Mutating a nanobody against a Peptoniphilaceae anti-sigma factor

The target is an anti-sigma factor from Peptoniphilaceae: MEKISLKIPANAKYFSSVRLFLSGILTGMNFDIEKIEDLKMALSECLNVALKLECEEIIEIEFAISGNQIKIKIGNICEKETDFSEEISLPLKIVECLVDKCEMEDENLIITAEV

The starting nanobody, numbered sequentially along its chain: EVQLVESGGGVVQPGRSLRLSCAASGFVDVIDTTHWVRQAPGKGLEWIGNIEDGDDTYYNPSLKSLVTISRDDSTNTLYLQMNSLRAEDTAIYYCARLDPIPVLHDKYMYISWGKGTLVTVSS

Predicted complex (target, then binder):
């Protein structure tokens, strides 16, 4: 299993860079084009959620690559009482449509996609 | 005032097609971040899809074969084409703008909702 970690300031201007990095990782895997684009959009929505819910002015992203699977972990989401207003729930519903698994664990949003 | 306005809803027979429109009224030019969403009676929100700058489209996989999203930048209008409608497609259809994160020290993402347009699929 290979792991790659990024830290960015909690600012949306860096999100395109994170998406480009993901594109580079996915090129070495056998995802079809449509699934690559869906995962990039899911990542964008995860970053939007993290930006709203983070409390340390830093967003941490970890890519875990194992065979035909990628897991993307986005943190530091520090509010345990998550307000499930539409500003959070709609982006998460979008993510759930576009990835194989979406979960929240230990102050991280985790998405999983399989080839 | 600036708002999102859906139109094109109504009663249609099963198997027919319908095109919905979402127009920004006034001086708003923001369809790049606007999504189609629906809510059937007694159900939660269901995301349908969006179209971004450069005509990249994203769809809910369960609906992808039934819908097409397009845009007209000259009229600032987003379209939802629905085909082969069934009774379970009866819902209020909304456009929802997921605004980008505003100025640096405001971390809230805002959702602007249209008023919705009702589609009833019934014989």
């Amino acid at each position: 299993m290979e792991k790659i970690s990024l830290k960015i300031p909690a600012n949306a201007k860096y999100f395109s860079s994170v998406r480009l990095f993901l594109s580079g990782i996915l090129t070495g895997m056998n995802f079809d084009i449509e699934k690559i684009e869906d995962l990039k959009m899911a990542l964008s929505e995860c970053l939007n959620v993290a930006l709203k819910l983070e409390c340390e002015e830093i967003i941490e992203i970890e890519f875990a690559i194992s065979g035909n699977q990628i897991k993307i972990k986005i943190g530091n989401i520090c509010e345990k009482e998550t307000d499930f207003s539409e500003e959070i729930s709609l982006p998460l519903k979008i993510v759930e449509c576009l990835v194989d698994k979406c979960e929240m664990e230990d102050e991280n949003l985790i998405i999983t996609a399989e080839v | 005032e600036v708002q999102l306005v859906e139109s094109g809803g109504g009663v249609v027979q099963p198997g027919r097609s319908l095109r919905l429109s979402c127009a920004a009224s006034g001086f708003v030019d923001v369809i790049d971040t606007t999504h189609w969403v629906r809510q059937a009676p007694g159900k939660g929100l269901e995301w349908i899809g969006n179209i971004e700058d450069g005509d990249d489209t994203y769809y809910n996989p369960s609906l992808k074969s039934l819908v097409t999203i397009s845009r007209d930048d000259s009229t600032n209008t987003l379209y939802l084409q629905m085909n082969s409608l069934r009774a379970e497609d009866t819902a209020i259809y909304y456009c929802a703008r997921l605004d980008p994160i505003p100025v640096l020290h405001d971390k809230y993402m805002y959702i602007s909702w249209g008023k919705g347009t009702l589609v009833t699929v019934s014989s």

All structures and binding outcomes here are computed, not measured.

Is the nanobody predicted to be a worse binder after Y59→F/I101→M? No, it binds about the same, and the starting design remains the parent sequence. Position 59 in CDR2 only grazes target L98 with either ring. In CDR3, I101 rests against target A12, while methionine finds no lasting partner, which suggests that this contact is dispensable.

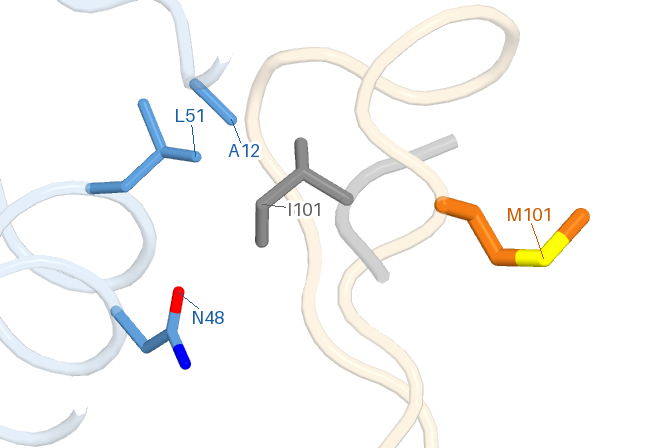
I101→M near target A12, N48 and L51, with the old side chain gray, the new one orange and target residues blue. Only one of the repeated predictions is pictured each time, with dashes for its possible hydrogen bonds; the description keeps to bonds found in a majority of the models.

Does K107→H/I111→P make the modelled binder stick better? No, it makes binding far worse, and the candidate is dropped. In the parent's CDR3, K107 forms a salt bridge with target E54, and I111 lies against target E86, E87 and L90. The candidate cannot be placed reliably on the target. Proline may distort the loop, but neither mutation is tested alone.

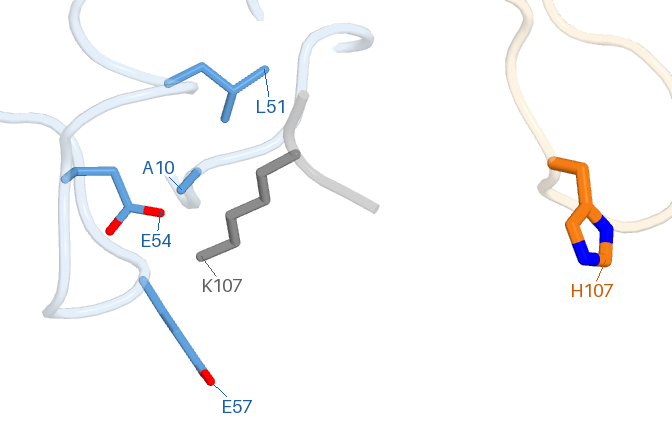
K107→H, laid onto the parent's pose, near target A10, L51, E54 and E57.

Is D56→Y predicted to harm or help the complex? It helps. The CDR2 aspartate sits close to target E37, another negative charge, whereas tyrosine rests against that glutamate. Trading repulsion for contact probably explains the gain, and Y56 enters the parent sequence.

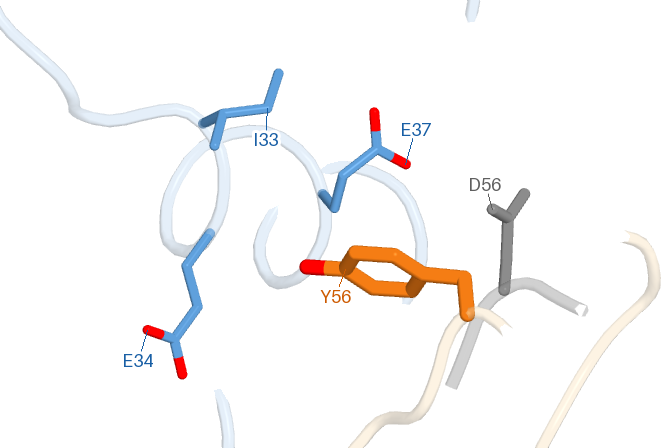
D56→Y beside target I33, E34 and E37.

In the model, does K107→N tighten or loosen the complex? Neither, and the parent keeps K107. Asparagine gives up the salt bridge to target E54 and only brushes target L51, K52 and E54. That bridge therefore seems to contribute little, and its loss alone is unlikely to explain the result of K107→H/I111→P.

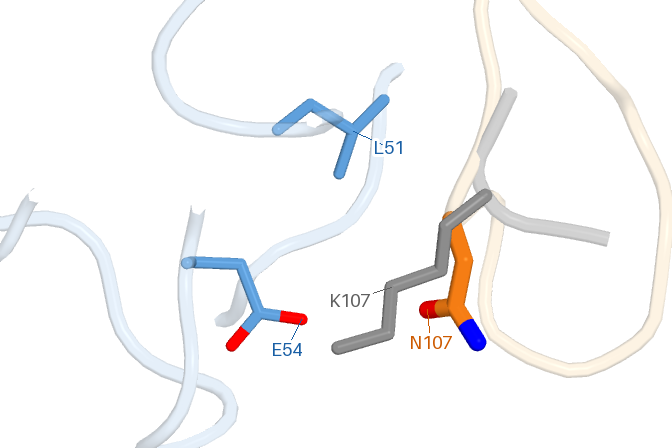
K107→N beside target L51 and E54.

After Y110→V/I111→M, is the nanobody expected to bind more or less avidly? Far less avidly, so the parent sequence stands. In CDR3, Y110 grazes target E87 and I111 touches target E86, E87 and L90, but neither replacement holds a steady contact. Framework W113 also loses target L90, although framework W47 picks it up. This end of CDR3 appears to help seat the binder.

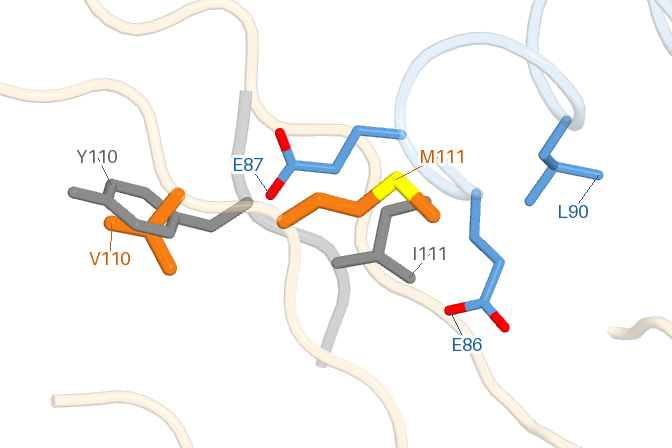
Y110→V/I111→M near target E86, E87 and L90.

Is predicted binding worse after Y58→H/I111→Y? No, it is better, and both mutations are carried forward. In CDR2, H58 keeps tyrosine's contacts with target E37 and M41 and forms a hydrogen bond to target D38. Y111 lies against target L90 and P91 and hydrogen-bonds to target E45, so a ring with a polar tip seems to suit this mixed surface.

The pose also shifts: binder H35 and W47 reach target M41, while binder M109 leaves target N48 and P91. The gain cannot be assigned to either mutation alone.

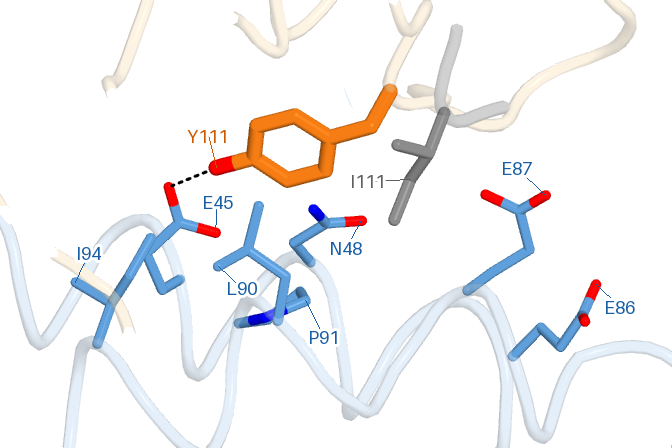
I111→Y among target E45, E87, L90 and P91.

Does Y56→S/L98→V improve the binder's predicted grip? No, it weakens it, and neither mutation is kept. Y56 leans on target I33 and E37, whereas the small serine scarcely reaches E37. In CDR3, valine loses binder L98's faint touch on target E45 and N48. Binder H35, W47 and N50 also leave target M41 as binder E52 reaches it. Losing the ring at 56 is a plausible cause, given its earlier benefit.

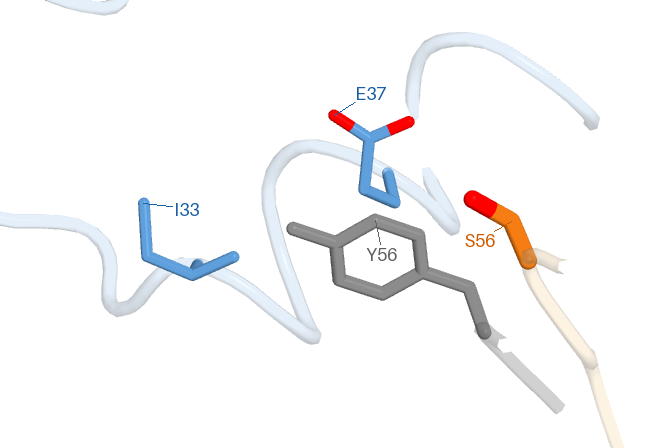
Y56→S beside target I33 and E37.

Is H58→I/L98→Y harmful or helpful to the modelled complex? Very harmful, and the parent sequence is unchanged. I58 touches target M41 and L98 but loses histidine's contact with target E37 and its hydrogen bond to target D38. Binder Y98 gains a hydrogen bond to target N48, yet this does not rescue the candidate. The cost may come from lost polarity at 58, added bulk at 98, or both.

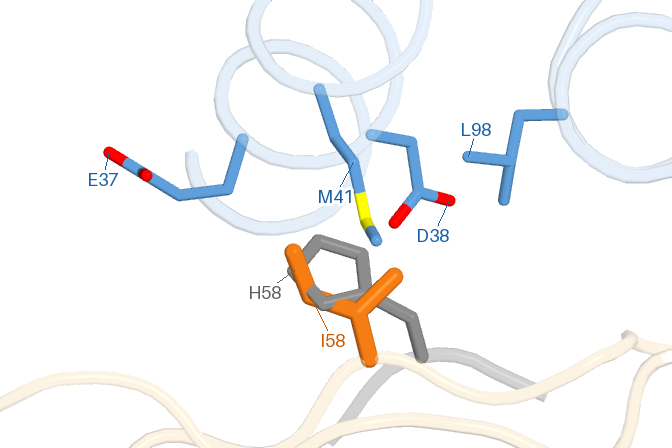
H58→I among target E37, D38, M41 and L98.

Does E52→L tighten or loosen the computed complex? It loosens it, so E52 stays. This CDR2 glutamate sits near the like charge of target E37, and leucine replaces that pairing with a hydrophobic contact to target M41. The exchange looks favorable on paper, so the contacts do not explain the result.

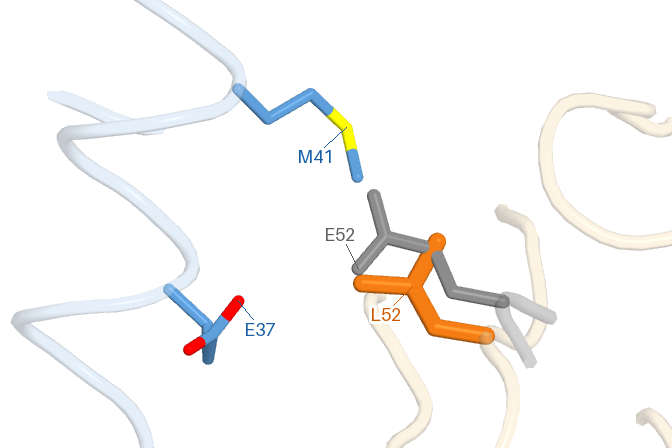
E52→L beside target E37 and M41.

After T34→M/D99→A/D106→R/Y108→V, does the nanobody bind more or less avidly? More avidly, the model suggests, and all four join the parent sequence. In CDR3, D106 has no steady partner, but arginine forms a salt bridge with target E54, lies against target A10 and hydrogen-bonds to its backbone. The smaller V108 keeps target L51 while giving up tyrosine's contacts with target K52 and F84.

Nearby, binder H105 and K107 gain backbone hydrogen bonds with target N11, while target M41 trades binder H35, W47 and N50 for E52. Positions 34 in CDR1 and 99 in CDR3 make no lasting target contact before or after. R106 is a tempting explanation, but no candidate isolates it.

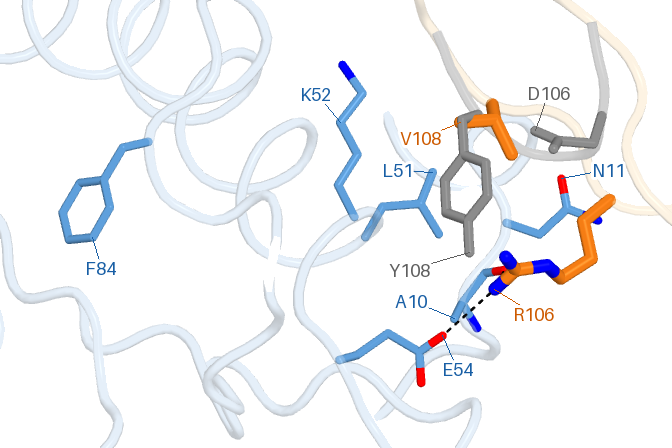
D106→R/Y108→V near target A10, N11, L51, K52, E54 and F84.

Is the candidate with E52→Y/H58→Q/K107→Y/M109→L predicted to bind worse than the parent sequence? Yes, and it is set aside. Binder E52 now has a salt bridge with target R19, which tyrosine exchanges for a hydrogen bond to target E37. Q58 hydrogen-bonds to target D38 and the backbone of E37.

In CDR3, Y107 retains the backbone bonds with target N11 and A12 but loses lysine's packing against target A12 and K13. L109 adds contacts with target F15 and N48, while binder H105 loses its bond to target N11. The losses apparently outweigh the additions.

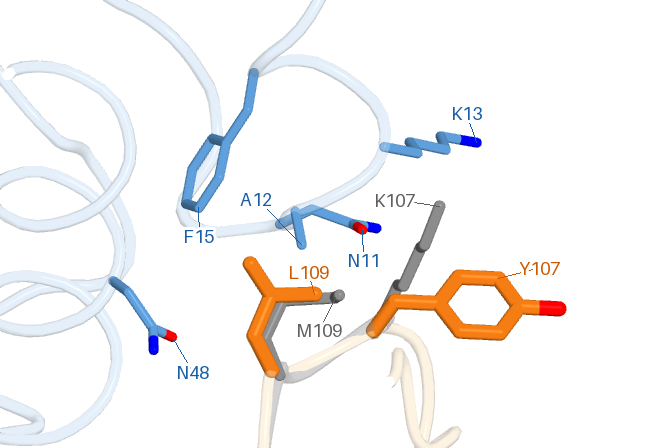
K107→Y/M109→L near target N11, A12, K13, F15 and N48.

Does E52→L/D55→G/H58→F/Y110→E make the binder stick better in the model? No, binding is worse, and the parent sequence stands. L52 keeps target M41 but loses the bridge to target R19. F58 covers target E37, D38 and M41 without histidine's hydrogen bond, and position 55 in CDR2 has no steady partner either way.

E110 swaps tyrosine's packing against target K52 and E87 for a salt bridge to that lysine. Its neighbors M109 and Y111 lose their backbone hydrogen bonds with those same target residues, so the new bridge may come at the loop's expense.

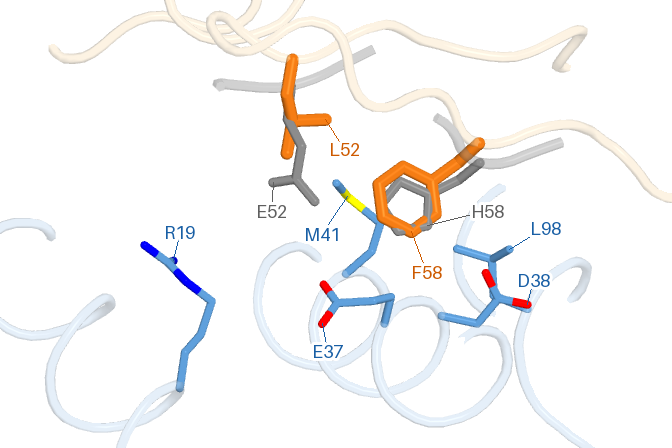
E52→L/H58→F among target R19, E37, D38 and M41.

Is E52→K expected to help or harm the complex? It harms it and is not kept. Lysine loses the salt bridge with target R19, only skims target M41 and gains no bridge to target E37. It seems to surrender glutamate's interactions without supplying a replacement.

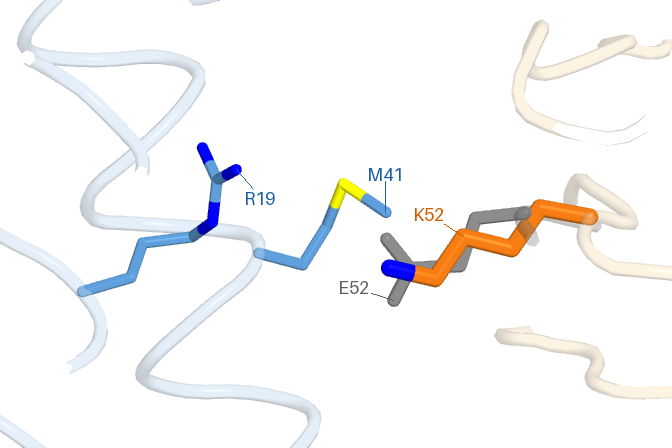
E52→K beside target R19 and M41.

In the model, does H58→K/Y59→D tighten or loosen the complex? It loosens it, and the candidate is dropped. K58 forms a salt bridge with target D38 and touches target M41 and L98, but leaves target E37. D59 loses tyrosine's light touch on target L98. Binder E52 also parts from target R19 and M41, which may cancel any benefit from the new charge pair.

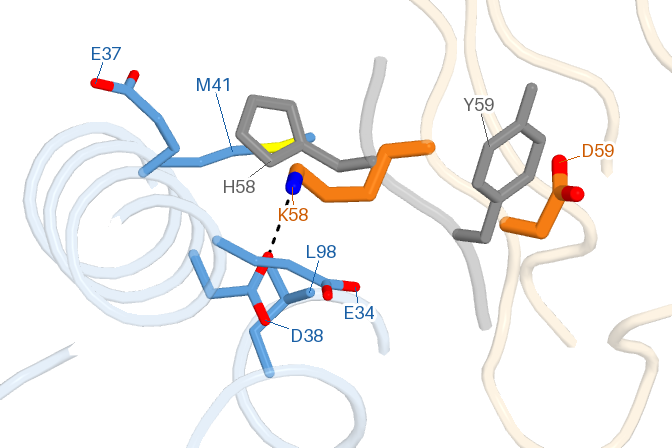
H58→K/Y59→D near target E34, E37, D38, M41 and L98.

After E52→R/H58→Q, does the nanobody bind more or less avidly? Apparently neither; predicted binding is about the same, and the parent sequence is retained. R52 gives up target R19 and M41 but, unlike lysine, forms a salt bridge with target E37. Q58 preserves the hydrogen bond to target D38 and the contact with target M41, and bonds to the backbone of target E37. These interactions may together make up for those lost.

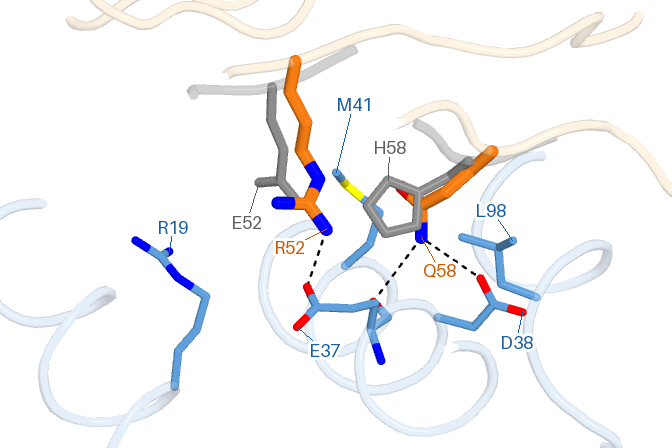
E52→R/H58→Q among target R19, E37, D38 and M41.

Is the nanobody a worse binder in the model after E52→Q/H58→S/Y59→I/Y111→F? Yes, far worse, and none of these is kept. Q52 touches target M41 but lacks the bridge to target R19. S58 still hydrogen-bonds to target D38 but no longer covers target E37 and M41, and I59 loses a marginal contact with target L98. F111 keeps target E87, L90 and P91 but has no hydroxyl for target E45. The share of each loss is unknown.

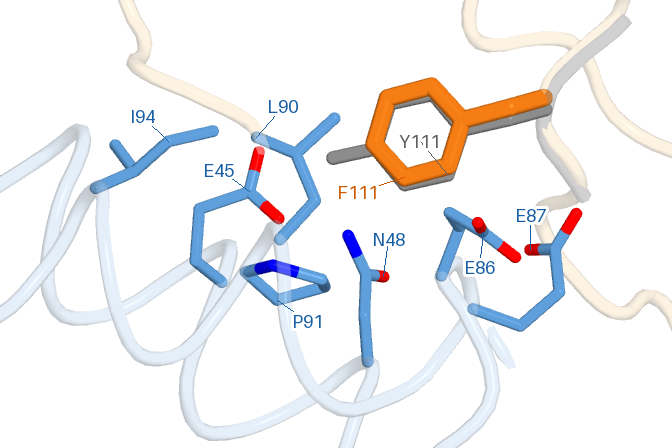
Y111→F among target E45, E87, L90 and P91.

The best design overall carries T34→M/D56→Y/Y58→H/D99→A/D106→R/Y108→V/I111→Y and is predicted to bind far better than the start, with a confidently modelled interface: EVQLVESGGGVVQPGRSLRLSCAASGFVDVIDTMHWVRQAPGKGLEWIGNIEDGDYTHYNPSLKSLVTISRDDSTNTLYLQMNSLRAEDTAIYYCARLAPIPVLHRKVMYYSWGKGTLVTVSS

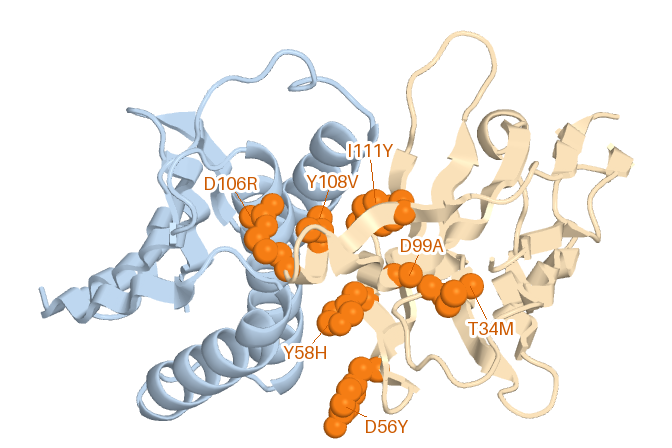
The whole final complex, with the target pale blue, the binder pale orange and side chains that differ from the start as orange spheres.

The predictions favor a binder that covers the target's hydrophobic L90, I94, C97 and L98 with framework residues, chiefly W47, supported by V37, N60, P61 and W113. Framework K64 pairs with target E34. None of these binder positions is varied, so their role is inferred from contacts alone.

In CDR2, the predictions favor tyrosine over aspartate at 56, the only gain traced to a single mutation, although Y56 is not among the final design's steady contacts. Position 58 appears to suit histidine or perhaps glutamine, which hydrogen-bond to target D38 while touching target M41. Position 52 does well with glutamate facing target R19, and arginine is tolerated alongside Q58.

In CDR3, they favor R106 reaching target E54, a compact V108 against target L51, backbone bonds with target N11, A12 and K52, and tyrosines at 110 and 111, the latter linking target E45 to L90 and P91. They argue against leucine or lysine at 52 and, less certainly because these mutations come in groups, against serine at 56, nonpolar or very small residues at 58, valine or glutamate at 110, and proline, methionine or phenylalanine at 111.